Side-chain replacements in a nanobody directed at BolA

The target is the cell division protein BolA from unclassified Gammaproteobacteria, possibly a single domain of it: MNIKSIEDELQNAFPDSQIRVSSEGKLLKLNIKALQFKNITKVKRQQMIYAVINHRIKTGEVHAVSISATGPNEVEK

The starting binder is a nanobody of 126 residues: EVQLVESGGGLVQPGGSLRLSCAASGRTSSINAMAWFRQAPGQEREFVAGIILSSGSTLYADSVRGRFTNSRDNSKNTLYLQMNSLRAEDTAVYYCAAQLPGVYPGVILIDNLDYWGQGTLVTVSS

In silico complex, binder last:
């Protein structure tokens, strides 16, 4: 799994965001704080993130995903 | 619509083994993935192991890789977790969870499991 490539892809999709990317085998762990998440549901935020990385799921690079997606003035959780 | 029942928990000495079972019933043909989680007292629930049913692909947390093995019995809709070389830090309530296919089939969504069992306690103590 190419962590830097994933991080770059997410940074391009969510400019000026705070992004942490790590992996545990084929489990991708994402922590993203972005202005684009203001006033939208957690489900919608996850869908936006999945759309960016879906091509890696289709190739088999990623088999599981854990997502923490927070808006600009929110605390994680 | 889907019911999950865990069994096989108990008291075991360090270095010992246990096999957990998760029996799925109801509308099981729609299940996309199944997983094991665990929760120790005062800790957050953590992912242990998972399987994507369509491909048979398995995943393990680093803390259990090489010691725990997922397997399933296709004829009984049962997921097994074989736990070997058990350690005190493996002490927890173990939960089985199942995921329905969503917009993104073929991946386990760790934060979005649809059905959960009641849990089975595993205690590793000398």

Both chains are numbered sequentially. The site comprises a target strand, Ala64 to Ile67, and the neighbouring helical surface around Gln46 and Tyr50. In the binder's CDR3, Ile108 and Ile110 form backbone hydrogen bonds with the strand and the preceding His63, while Tyr104 and Leu109 rest on target Tyr50. CDR2 also covers target His63.

All structures and outcomes here are computed, and no binding is measured. Each step modifies the best design so far, called the reference, which is initially the starting binder.

The first step, Leu59Met in CDR2, seems in the prediction to hurt binding. Leucine lies against target Lys26 and His63, whereas methionine keeps His63 and exchanges Lys26 for Ala64. The more flexible chain may fit less snugly, and leucine stays.

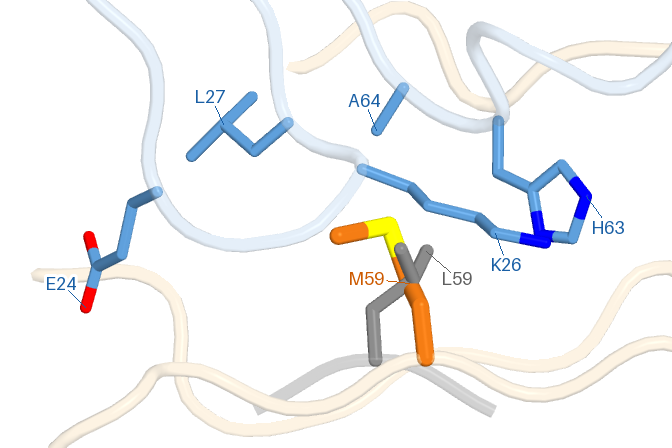
Leu59Met beside target Lys26, His63 and Ala64, with the old side chain gray, the new one orange and target residues blue, as in all close-ups. Here and below, any dashes link polar atoms that lie close in one sampled model; the description keeps to bonds found in a majority of the models.

With Gly106Asp, Leu109Lys and Asp111Gly in CDR3, predicted affinity decreases. The binder adopts a different pose, and none of the new residues holds a steady contact. Position 109 loses target Tyr50, and position 111 loses its hydrogen bond to the backbone of target Ile67. Either loss could matter, as could the added charges.

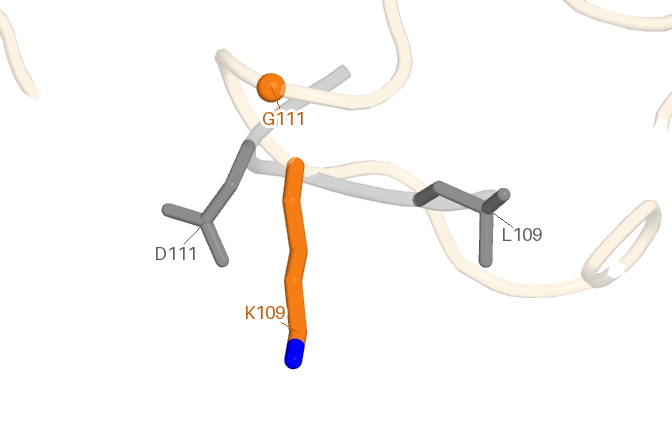
Asp111Gly and Leu109Lys, with the old binder laid onto the new pose and no target residue near enough to draw.

The Leu109Ile variant is modelled as associating less readily than the reference. Leucine sits against target Tyr50, but its isomer yields no reliable binding pose. Since both are hydrophobic, shape is the likely cause: isoleucine branches right beside the backbone.

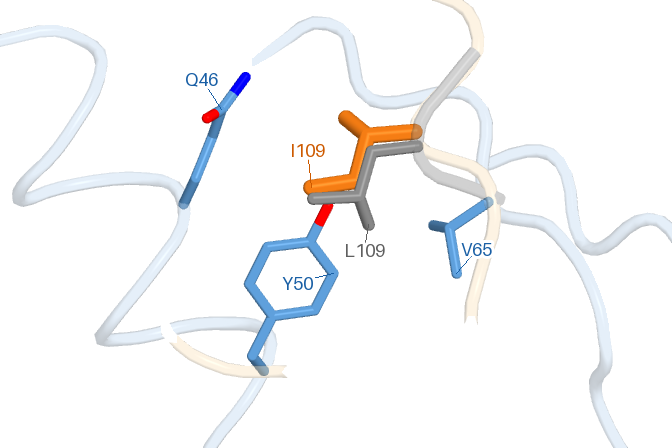
Leu109Ile with target Gln46, Tyr50 and Val65.

Together, Tyr104Met, Val107Ser and Asp111Arg lower predicted binding. Met104 reaches a broad hydrophobic patch on the target, including Ile49, Ile53 and Val65, and Arg111 forms a salt bridge with target Glu76. Ser107, however, gives up valine's packing on target His63 and Ala64. That loss may outweigh the gains, although the effects cannot be separated.

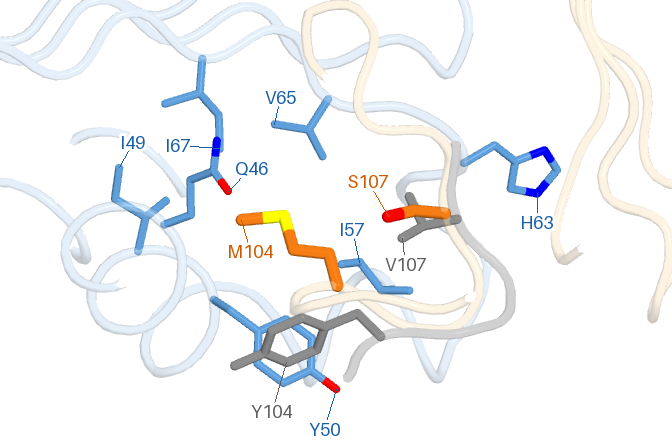
Tyr104Met and Val107Ser among target Ile49, Tyr50, Ile57, His63 and Val65.

Between the reference and the Leu109Val variant, the better predicted binder is the reference. Valine retains target Tyr50 and adds Val65, so the contacts do not explain the decline. Like isoleucine, it branches at the β-carbon, which suggests that this shape suits position 109 poorly.

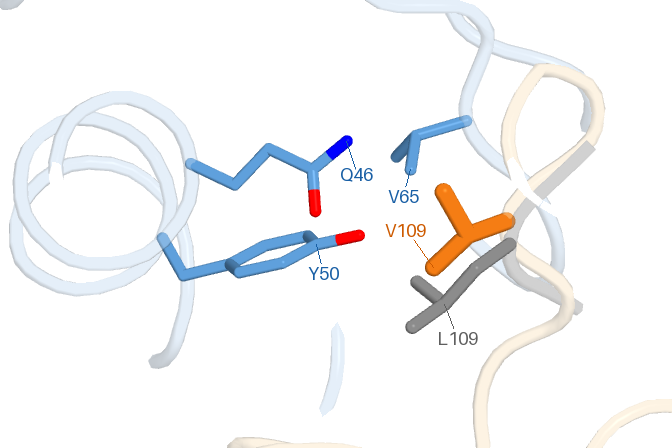
Leu109Val with target Gln46, Tyr50 and Val65.

Tyr104Gln is expected to leave affinity about intact. Glutamine stays against target Tyr50, reaches target Ile57 and turns the packing on Asn54 into a hydrogen bond. A ring therefore appears dispensable in this setting, but the reference keeps its tyrosine.

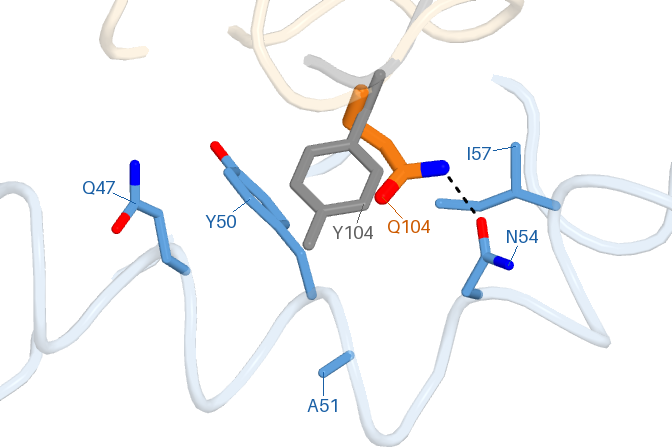
Tyr104Gln with target Tyr50, Asn54 and Ile57.

The combination of Pro105His, Leu109Phe and Asp111Glu seems neutral for predicted binding. Phe109 extends from target Tyr50 to Ile67, Glu111 adds a hydrogen bond to target Ser66, and His105 only grazes the helical surface. Meanwhile, binder Tyr104 loses target Asn54 and binder Ile110 loses target Ala64. Gains and losses may cancel, and the set is not retained.

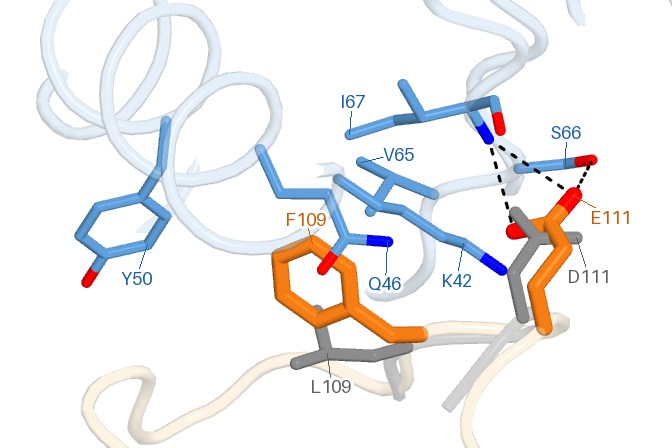
Asp111Glu and Leu109Phe with target Tyr50, Ser66 and Ile67.

With Asn112Phe, affinity is predicted to fall. Asparagine hydrogen-bonds to target Gln46, whereas the ring merely brushes Gln46 and Val43. It probably adds bulk without finding a surface to bury itself against.

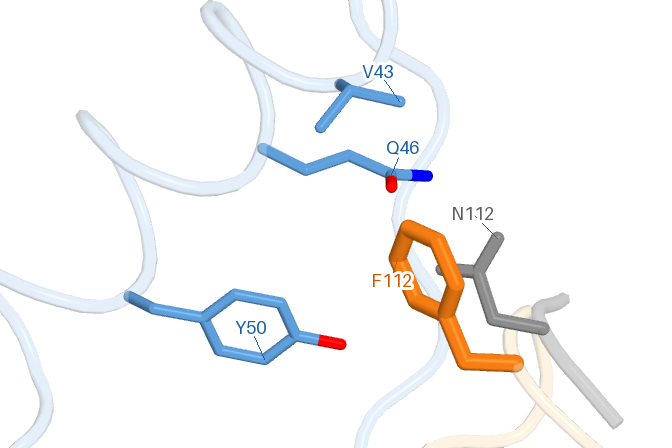
Asn112Phe with target Val43, Gln46 and Tyr50.

The Tyr104Glu variant is predicted to associate less readily than the reference. Glutamate leaves target Tyr50 and Asn54 and touches only target Ile57. Because the similarly sized glutamine is tolerated, the negative charge is the likely problem on this largely uncharged surface.

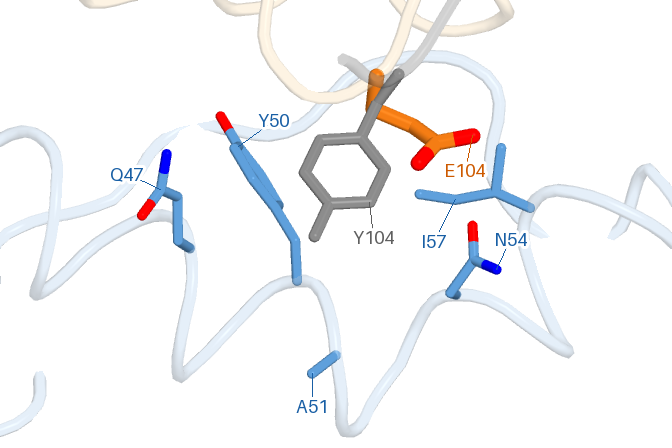
Tyr104Glu with target Tyr50, Asn54 and Ile57.

Introduced together, Val103Phe, Tyr104Phe and Leu109Phe raise predicted binding. Phe103 meets target Val43 and Gln47, where valine had no steady contact. Phe104 shifts from target Asn54 to Gln46 and Gln47 while keeping Tyr50, and Phe109 spans target Gln46, Tyr50, Val65 and Ile67. The backbone of binder Pro105 also gains a hydrogen bond to target Tyr50. The rings plausibly fill the space between helix and strand, though none can be credited alone. This variant becomes the reference.

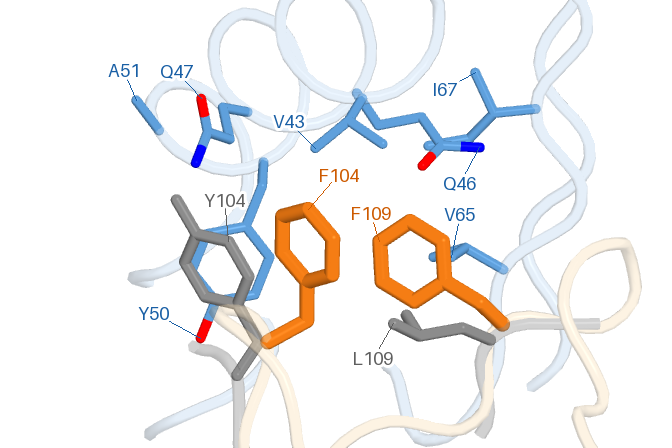
Tyr104Phe and Leu109Phe with target Gln46, Gln47, Tyr50, Val65 and Ile67.

Set against a variant carrying Leu59Tyr, Phe104Ile and Ile110Asn, the reference is by far the better predicted binder. The variant has no dependable pose. Ile110 normally covers target Leu27 and Ser66 while pairing with the Val65 backbone, so a polar residue may weaken this anchor. Losing the ring at 104 or enlarging residue 59 could also contribute.

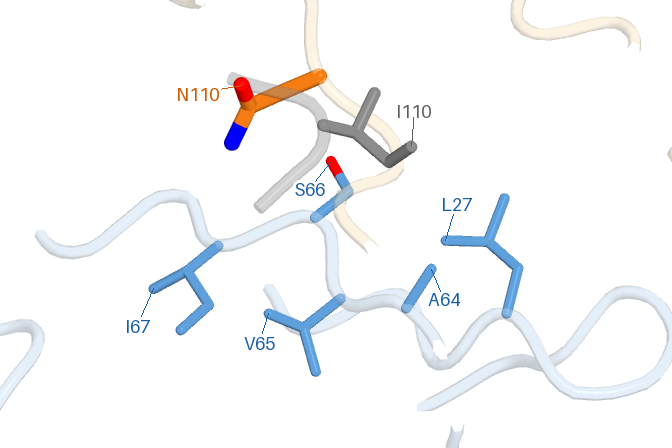
Ile110Asn, laid onto the earlier pose, with target Leu27, Val65 and Ser66.

Ile108Tyr, Ile110Leu and Asp111Val are jointly expected to lower affinity sharply. No convincing complex emerges. All three positions normally hydrogen-bond to the target backbone between His63 and Ile67. The isoleucines may favor the extended conformation needed for this pairing, and valine cannot reproduce aspartate's side-chain hydrogen bonding.

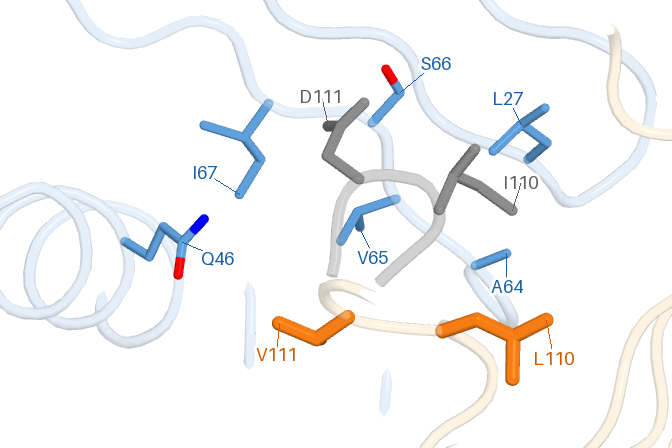
Asp111Val and Ile110Leu, laid onto the earlier pose, with target Leu27 and Ala64 to Ile67.

Phe103Tyr seems to make little difference to predicted binding. Both rings lie against target Val43 and Gln47, and the hydroxyl finds no new partner on the target. Phenylalanine is kept.

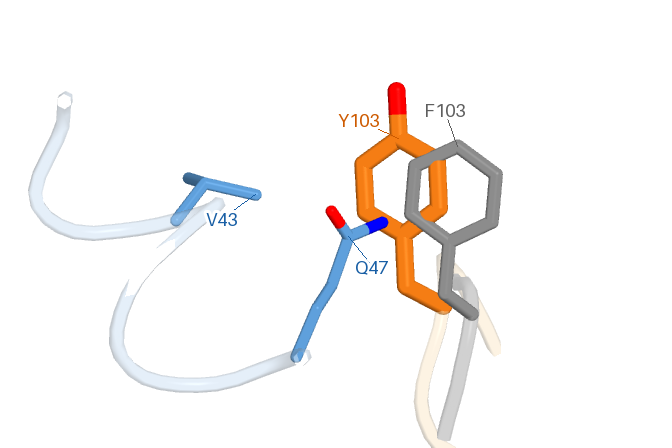
Phe103Tyr with target Val43 and Gln47.

With Ser57Ile, Asp111Glu and Asn112Gly, predicted affinity increases. Binder Ile57 offers target His63 a larger nonpolar surface than serine does. Glu111 preserves the hydrogen bonds to target Ser66 and the Ile67 backbone, and its longer chain also rests on Ile67. Gly112 gives up what had become a marginal contact with target Gln46. Binder Phe104 loses target Gln47, and the source of the net gain remains unresolved. All three replacements enter the reference.

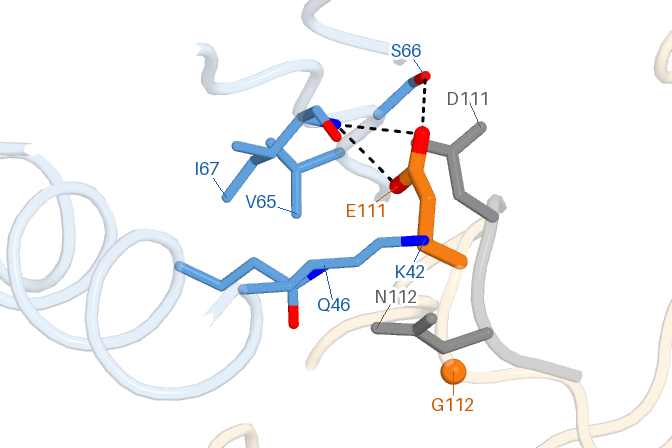
Asp111Glu and Asn112Gly with target Gln46, Ser66 and Ile67.

A variant with Pro105Glu, Ile108His and Phe109Pro is modelled as associating far less readily than the reference. It finds no reliable pose. Proline removes the ring that covers target Gln46, Val65 and Ile67, and may distort the backbone between the two pairing residues. Changing Ile108, which rests on target Ala64, or adding charge at 105 may compound this.

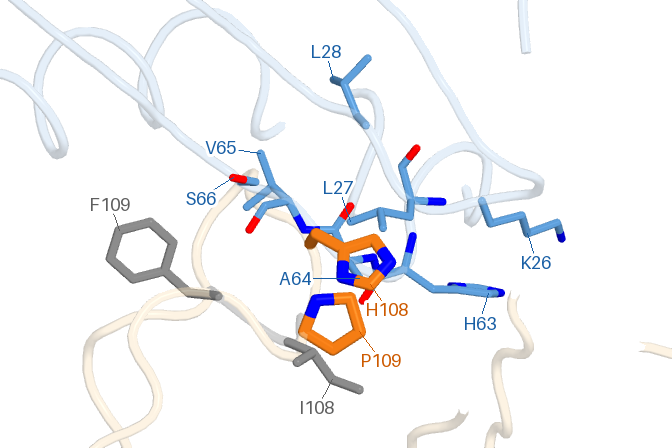
Ile108His and Phe109Pro, laid onto the earlier pose, with target His63 to Ser66.

Ile52Asn, Ile57Leu and Gly106Val together lower predicted binding severely. The complex can no longer be placed with confidence. Both binder isoleucines normally press on target His63, while Gly106 just grazes target Ile57. A weaker hydrophobic cover or a loop that needs glycine's flexibility could explain the result.

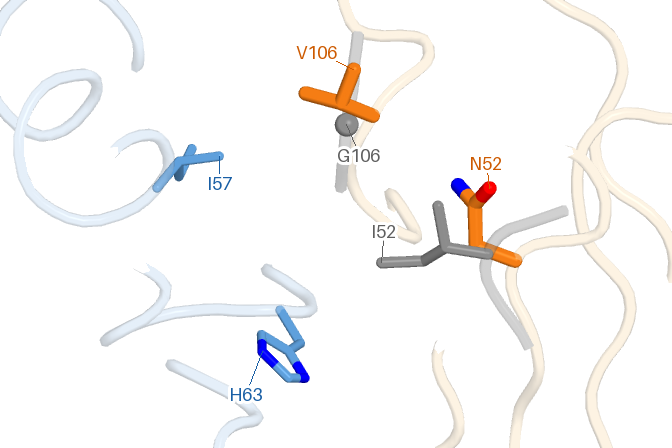
Gly106Val and Ile52Asn with target Ile57 and His63.

Of the reference and the Pro105His variant, the better predicted binder is the variant. Both residues hydrogen-bond to target Tyr50 through the backbone, so the contacts leave the gain unexplained. Releasing proline's constraint may let the loop settle. The replacement, earlier part of a neutral set, is isolated here and joins the reference.

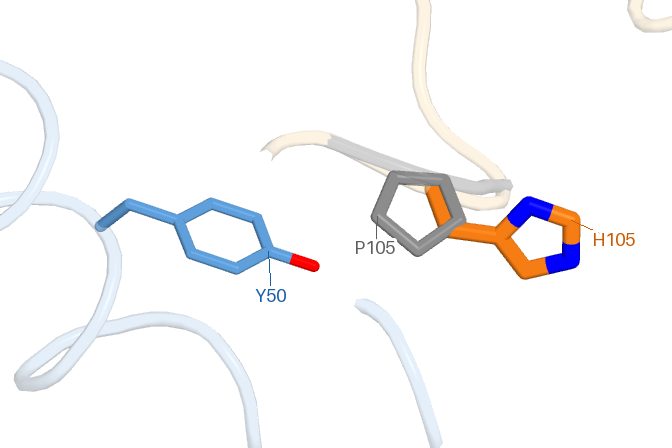
Pro105His with target Tyr50.

Phe104Ile, Gly106Val and Glu111Asp are expected to reduce affinity greatly. No credible pose remains. The set removes the ring from target Gln46 and Tyr50, restricts the loop and shortens the acid at target Ser66. Aspartate served in earlier references, so suspicion falls on the other two replacements, although neither is tested alone.

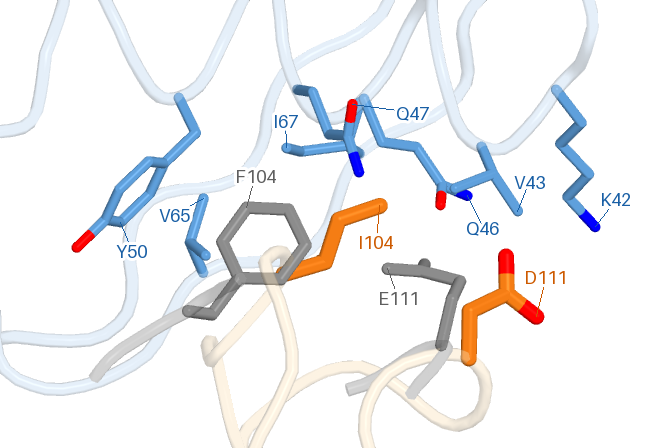
Glu111Asp and Phe104Ile, laid onto the earlier pose, with target Gln46, Tyr50 and Ile67.

The best design overall carries Ser57Ile, Val103Phe, Tyr104Phe, Pro105His, Leu109Phe, Asp111Glu and Asn112Gly. It has a confidently modelled interface and is predicted to bind far better than the starting binder.

Its sequence is: EVQLVESGGGLVQPGGSLRLSCAASGRTSSINAMAWFRQAPGQEREFVAGIILSSGITLYADSVRGRFTNSRDNSKNTLYLQMNSLRAEDTAVYYCAAQLPGFFHGVIFIEGLDYWGQGTLVTVSS

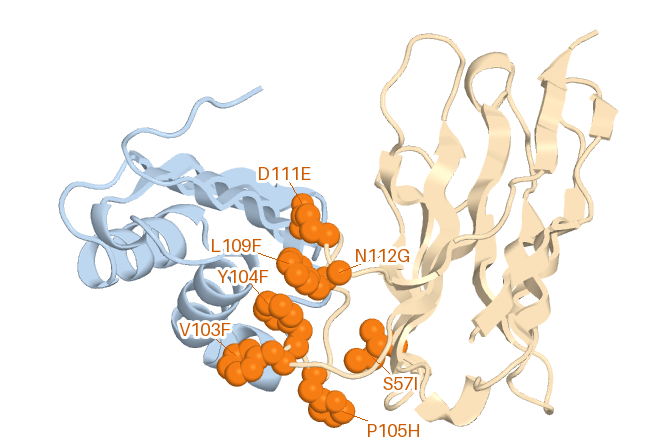
The whole final complex, with the target pale blue, the binder pale orange and side chains that differ from the start as orange spheres.

Against this target, the predictions favor a CDR3 that pairs with the backbone at His63 and Val65 through binder Ile108 and Ile110, with Val107 packed alongside. They favor aromatic rings at binder positions 103, 104 and 109, taken as a group, over target Gln46, Gln47, Tyr50 and the adjoining strand. Position 111 suits an acid that hydrogen-bonds to target Ser66 and Ile67, and histidine is preferred to proline at 105. Hydrophobic side chains at binder positions 52, 57 and 59 cover target His63.

The predictions disfavor β-branched residues at 109, glutamate at 104, methionine at 59 and phenylalanine at 112. Replacing binder Gly106, Ile108 or Ile110 also looks risky, although that evidence comes only from combined replacements.